# Designing a minibinder against a HigA-family antidote protein

The target was the addiction module antidote protein, HigA family, from a Nitrospirota bacterium.

Target sequence: MVTIGHLLEHPGVILKEEFMEPLGISQSRLAREIGVSFVRINEIVRRKRGFTPDTAIRVAKYFGNTPQFWLHWQSNYDLQKTLSAHKKEYRRIPSLDHAVGQ

Starting binder sequence: MEELMKRLEELAKKYEDLKKKVKKSKEKEDKPISFELIESILETMEDDIKTVKKLLKEIAEDDDDKKKKVKIIKFYLNIIEKPRKDILDYLN

A model of the two together, with the target as the first chain:
């Protein structure tokens, strides 16, 4: 059963499973070659840290894709997580055109 | 190359079909916030498809880094498919 909160995996899971593992690239090798700490890569793949623009640029340069791929995935994941946590609260927010007593 | 072009064509058609289903589902509901996420994911899929088309064109015009570009294309085609299926399941 698919819910709105499970449409996307964390972008770190995508980095590990769809980019690093198929190419045999370890976390240590990636961190060294893109010039970031091992801790940063480890926390990203363990879903504890998100992609910043800096990380997205470095990772995209290394794999040959785009920073936008990583940043859009991160943004969509954050939206998913936030919506699943507060759905009822957000539904109560009126739109400007329909707000009563505004 | 020819195999990857066929995969891209099939995925692009499935993406257009998904877009139509999302539009129909949105018209049946008061615009809930959940469709903001789904539409944002659709925009990402469209951008990814454009990236694959660009890479395929680059390979056809110039063989520089062909092996690397083929790997990237395969990654993109694989990772678009899961969110597409999950959105369809959510809408059903």

All structures here were computed, and the effects on binding are predictions that no experiment has tested.

## The central contacts of helices 2 and 3

Step 1 introduced I41Y, and predicted affinity fell sharply. In binder helix 2, I41 had rested against target L7, L8 and N76. With tyrosine there, the binder could not be placed confidently, which suggested that this largely nonpolar spot had little room for a large ring with a hydroxyl. The starting design remained the parent sequence.

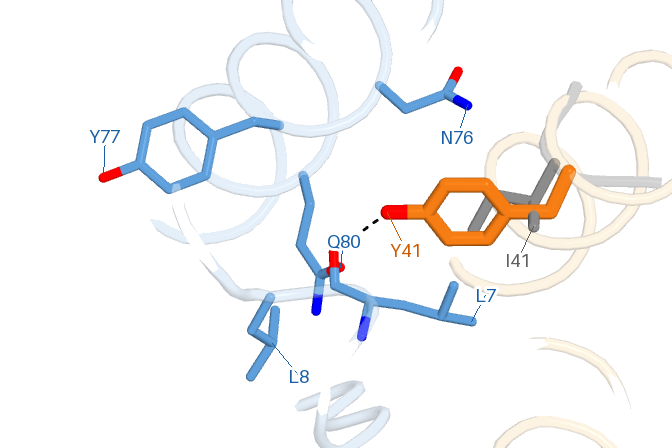
I41Y near target L7, L8 and N76, with the old side chain in gray, the new one in orange and target residues in blue. Throughout, dashed lines are the polar contacts of just the one model drawn; the text follows the consensus of the predictions, so the two can differ.

Step 2 combined Y76V+D86F in helix 3 and ranked far worse. Binder Y76 had lain against target N65 and F69, and D86 against target V2 and L7. No reliable complex emerged, so the cost of shrinking one side chain could not be separated from that of enlarging the other. Neither was kept.

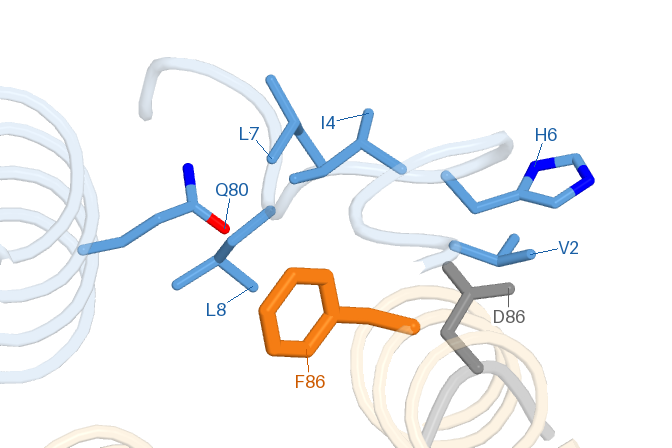
D86F beside target V2, H6 and L7.

## The ends of the binding helices

In step 3, the K71R variant was predicted to bind much more tightly. Early in helix 3, arginine touched target L23 just as lysine had. The new contacts lay elsewhere: binder I72 reached target N65, Y76 hydrogen-bonded to that same asparagine, and I79 met target W73. The helix may have settled more snugly, although the contact at 71 did not itself explain the gain. This variant became the parent sequence.

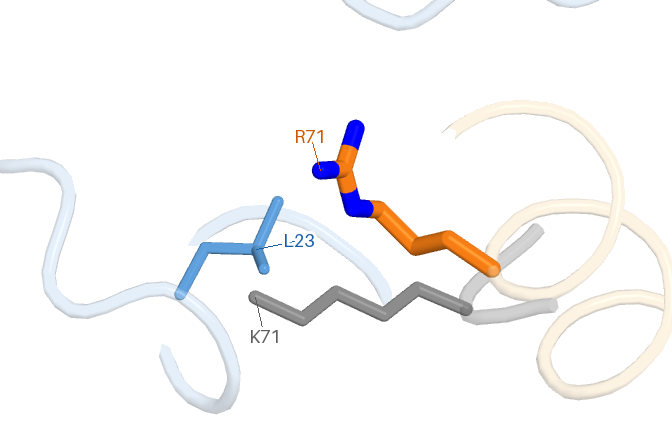
K71R next to target L23.

Step 4, I33L+T51E, was superior by the score. Near the start of helix 2, leucine preserved the nonpolar contacts of isoleucine with target L83 and Y90. Farther along, E51 grazed target T66, where threonine had had no steady partner, and binder P83 gained contact with target W73. Leucine's shape may have fitted better, but neither substitution was tested alone. Both were carried forward.

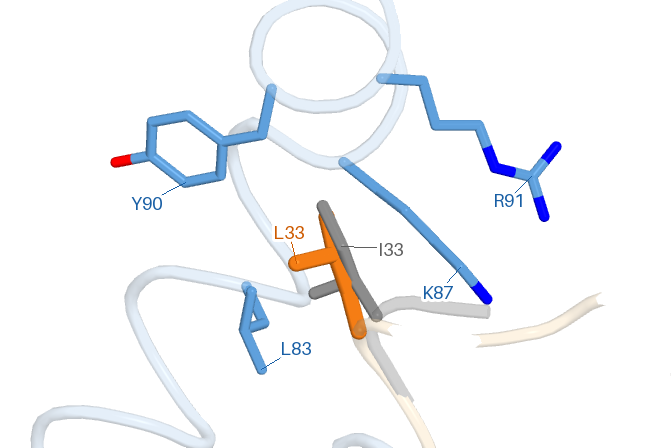
I33L among target L83, K87, Y90 and R91.

With K21E+S34E+T44S+I72V in step 5, predicted affinity rose. Binder E34 retained serine's contact with target I4 and formed salt bridges with target K87 and R91, in place of a hydrogen bond to K87. The smaller S44 still hydrogen-bonded to target N76, and V72 still lay against target G64 and N65. Position 21 in helix 1 stayed out of the interface, while binder I79 lost target I14 and F19. Charge pairing was a plausible source of the gain, though it was not isolated. All four substitutions entered the parent sequence.

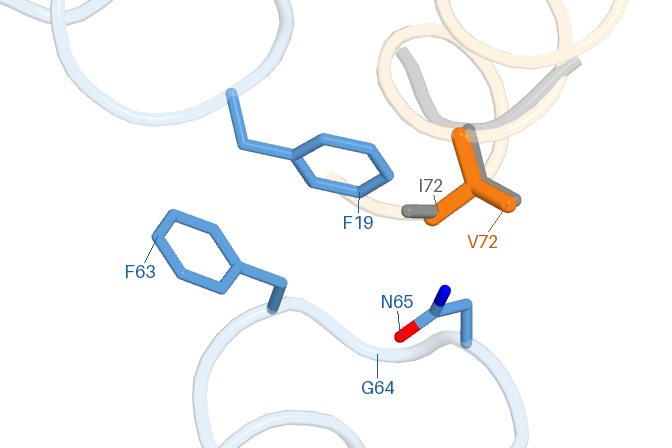
I72V near target G64 and N65.

Step 6 tried L33Y+F75V, which was predicted to be neutral. Y33 held leucine's contacts with target L83 and Y90, added target R91 and hydrogen-bonded to the backbone of target Y90. In helix 3, F75 had spanned target E18, F19 and L23, whereas valine reached only F19. A gain may have offset a loss, or both may have mattered little. The pair was not adopted.

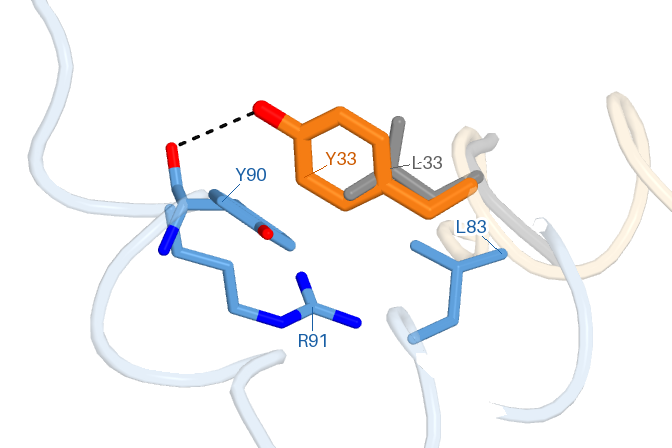
L33Y with target L83, Y90 and R91.

In step 7, S40L+V72A+N78S+Y90L was far inferior by the score. The substitutions removed the S40 hydroxyl that bonded to target N76, shortened V72 beside target G64 and N65, and replaced the binder Y90 ring that covered target V2, T3, I4 and L7. Binder N78 had only brushed target E18. The variant had no dependable docked arrangement, so the damage could not be traced to one position, and it was discarded.

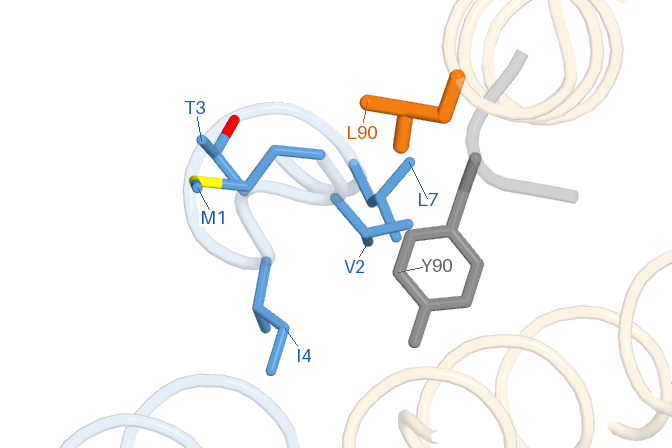
Binder Y90L beside target V2, T3, I4 and L7.

## Along the face of helix 3

Step 8, L33Y+P83V, left predicted affinity about level. Y33 again added target R91 and a hydrogen bond to the backbone of target Y90, while V83 touched target L8 and W73 as proline had. However, binder E34 lost its salt bridge to target R91, R71 lost target L23, and D86 lost target L7. Replacing a proline often helps a helix, but no net benefit appeared here, and the parent sequence stood.

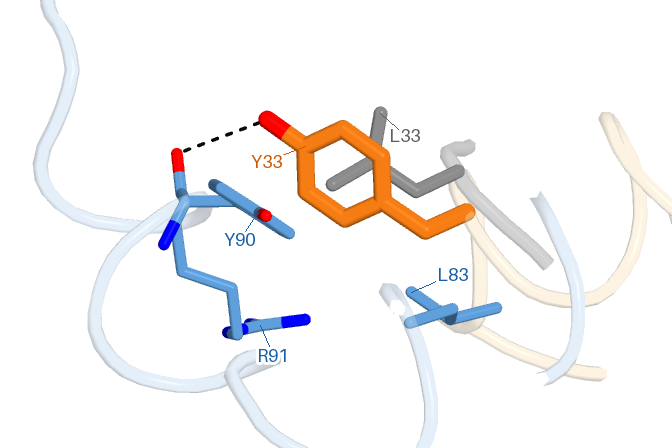
L33Y shown against target L83, Y90 and R91.

D63P+P83L, in step 9, ranked about the same as the parent sequence. Loop position 63 had no steady target contact in either form. Leucine at binder position 83 kept target W73 but lost L8. Binder D30 took over from E34 in pairing with target R91, E51 settled against target T66, and D89 hydrogen-bonded to the backbone of target V2, while D86 and I87 parted from target L7. The contacts seemed to have been traded evenly, and neither substitution was kept.

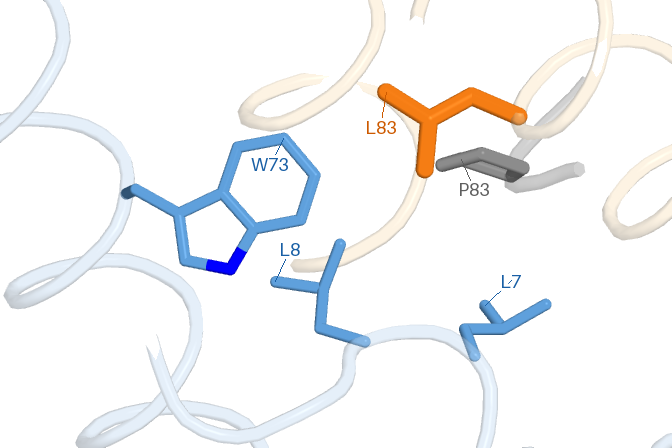
P83L near target L7, L8 and W73.

Step 10 made the single substitution F75W, with essentially no change in predicted affinity. Like phenylalanine, tryptophan lay against target F19 and L23. It also reached target F63 and hydrogen-bonded to the backbone of target E18, and binder I79 regained target I14 and F19. The site apparently had space for a larger ring, but the extra contacts brought no advantage. F75 stayed.

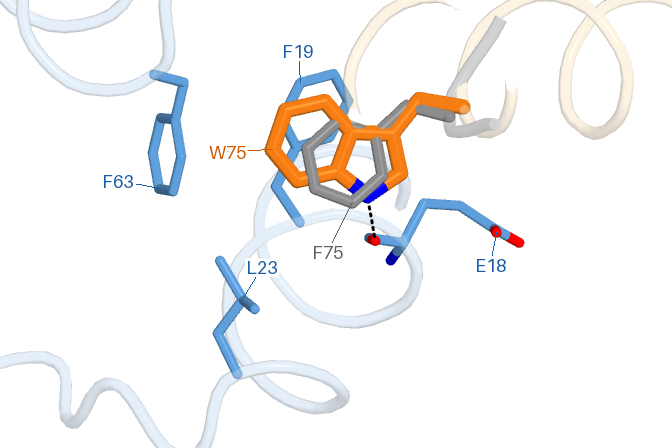
F75W among target E18, F19, L23 and F63.

Y76N, in step 11, was predicted to be strongly deleterious. The tyrosine had pressed against target N65 and F69 and hydrogen-bonded to N65, whereas the short asparagine only skimmed these residues and target F19. Binder V72 also lost target G64 and N65, and F75 lost target E18. New contacts from binder S44, M45 and F75 to target H72, W73 and P22, respectively, did not compensate. This lone substitution suggested that the reach and ring of Y76 anchored this part of the helix, and tyrosine was retained.

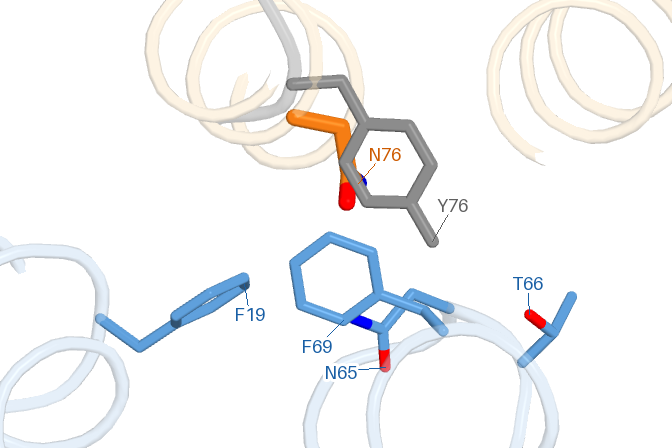
Y76N with target F19, N65 and F69.

After V72M in step 12, the binder was predicted to bind more weakly. Methionine kept valine's contacts with target G64 and N65 and extended to target F19, but binder Y76 lost its hydrogen bond to N65 and F75 lost target E18. The longer side chain may have nudged its neighbors out of position. V72 remained in the parent sequence.

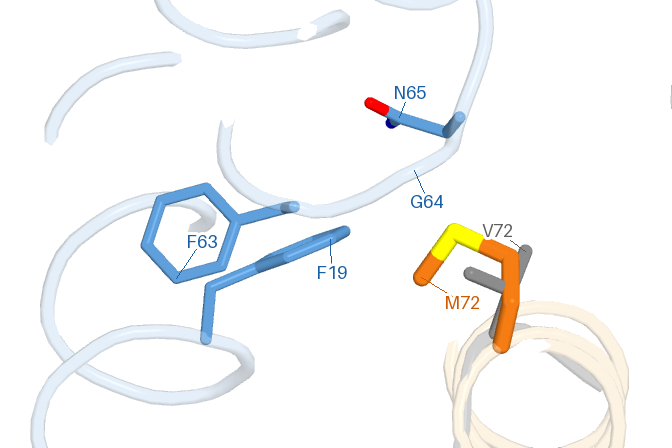
V72M beside target F19, G64 and N65.

## Helix 2 and its neighbors

Step 13 paired L37W+S44N, and predicted affinity dropped steeply. L37 had nestled among target I4, N76, L79 and Q80. Tryptophan spread to target L7 and L8 and met N76 through a backbone hydrogen bond. N44 bonded to target H72, giving up serine's bond to N76. Binder I79 gained target F19, but D86 and Y90 lost target V2 and T3, respectively. Crowding by the large ring or the altered hydrogen bonding could have been responsible. Both substitutions were dropped.

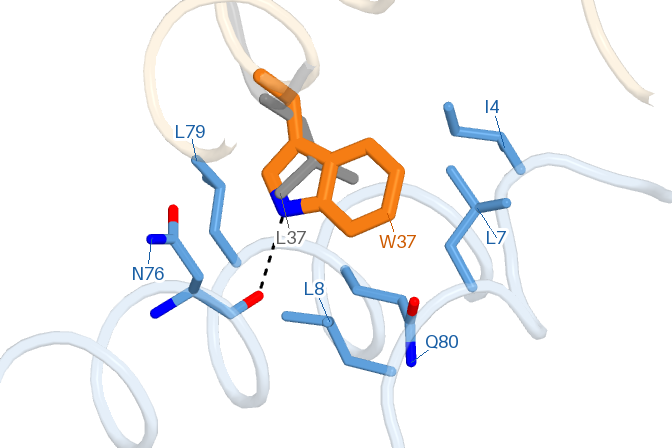
L37W among target I4, L7, L8, N76, L79 and Q80.

Step 14, E34W+F75Y, ranked worse. W34 touched target I4, G5, L83, S84 and K87 but could not form glutamate's salt bridges. Y75 kept target E18 and F19 and lost L23. Binder L37, D86 and Y90 also lost target I4, L7 and V2, respectively. A broad nonpolar surface may have been a poor exchange for an acid beside basic residues, although the share due to F75Y was unknown. The parent sequence was unchanged.

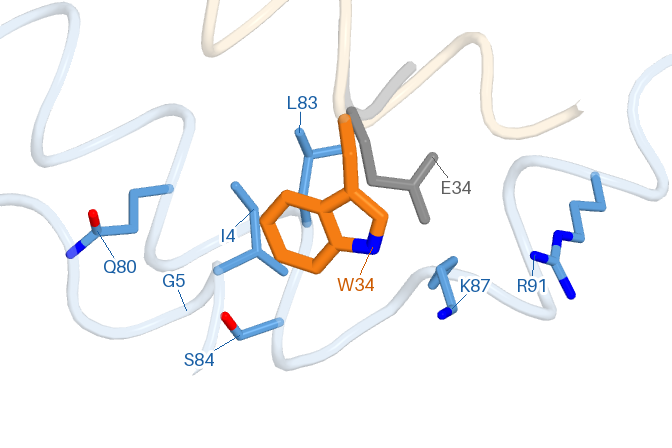
E34W near target I4, L83, K87 and R91.

In step 15, L33F+E34Q+D48L+Y76L was predicted to bind far more weakly. F33 kept target L83 and Y90, and L48 kept target F69. Uncharged Q34 still touched target I4 but lacked the salt bridges, while L76 held target F69 and lost all contact with N65. Elsewhere, binder M45 and I79 gained nonpolar contacts as I38 and D86 lost some. Losing Y76 was a likely contributor, given step 11, and the missing charge may have added to the cost. None was carried forward.

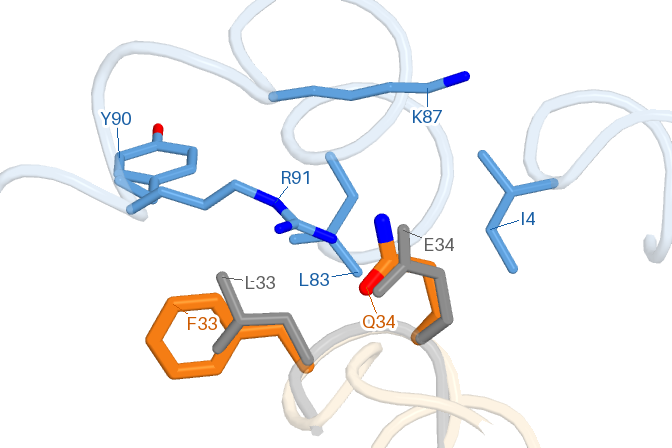
L33F+E34Q with target I4, L83, K87, Y90 and R91.

## The edges of the interface

Step 16 introduced E51F+I87V and was roughly equal by the score. F51 lay against target N65 and T66, where glutamate had only grazed T66, and V87 preserved isoleucine's contact with target L7. Binder I79 gained target I14 and F19, but V72 lost target N65 and F75 lost target E18. The added ring seemed to redistribute contacts without improving the fit, and the pair was set aside.

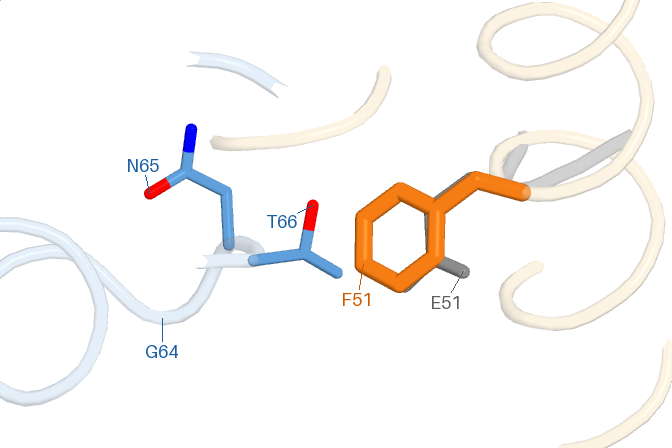
E51F beside target G64, N65 and T66.

R71M+D86L, in step 17, was predicted to be neutral. M71 touched target L23, and L86 touched target V2 and L7, as their charged predecessors had. Binder K68 gained a hydrogen bond to the backbone of target Y62, E51 and I79 gained target T66 and I14, respectively, and F75 lost target E18. With nonpolar partners at both substituted sites, neither charge appeared essential, unless opposing effects had cancelled. The parent sequence was retained.

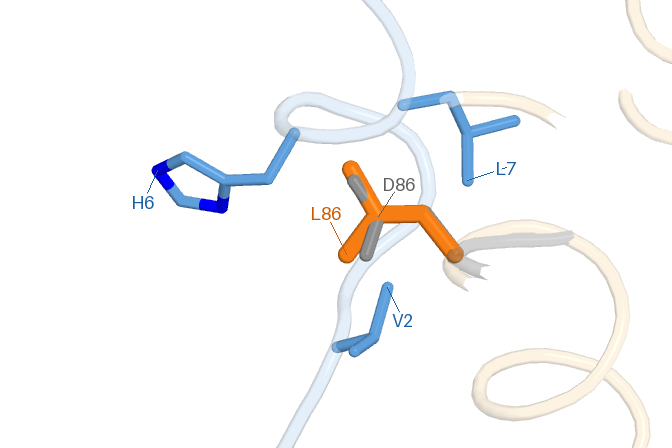
D86L near target V2, H6 and L7.

## The interface as a whole

The best design was the one from step 5, carrying K21E+I33L+S34E+T44S+T51E+K71R+I72V. It ranked far better than the start, and its interface was modeled with confidence.

Final binder sequence: MEELMKRLEELAKKYEDLKKEVKKSKEKEDKPLEFELIESILESMEDDIKEVKKLLKEIAEDDDDKKKKVRVIKFYLNIIEKPRKDILDYLN

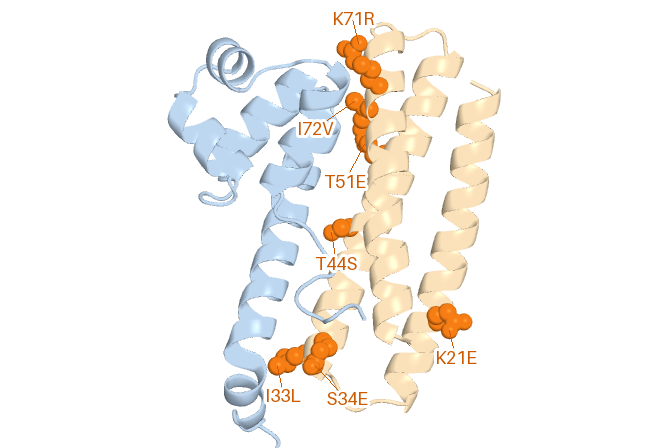
The final complex, with the target in pale blue, the binder in pale orange and side chains that differ from the start as orange spheres.

The predictions favored a largely nonpolar face across two helices, with a few well-placed polar groups. On helix 2, this meant medium-sized aliphatic residues, L37, I38 and I41, against the patch formed by target I4, L7, L8 and L79. Small hydroxyl side chains at binder positions 40 and 44 hydrogen-bonded to target N76. Leucine at 33 suited target L83 and Y90, and an acid at 34 complemented target K87 and R91, although these preferences came from combined substitutions.

On helix 3, the clearest preference was for tyrosine at 76, offering a ring to target F69 and a hydrogen bond to target N65. Arginine was favored over lysine at 71, compact valine over methionine at 72, and phenylalanine and tryptophan served about equally at 75. Binder I79 and P83 continued the nonpolar face, and binder Y90 covered the target's N-terminal residues. Positions 51, 83, 86 and 87 accepted some nonpolar replacements without net gain.

The predictions argued most directly against tyrosine at 41, a long side chain at 72 and a short one at 76. With less certainty, they also disfavored tryptophan at 37, removing the charge at 34, and giving up the binder's Y90 ring or its hydroxyl bonds to target N76. Enlarging a side chain to touch more of the target was often unrewarded, particularly when existing hydrogen bonds or salt bridges were lost.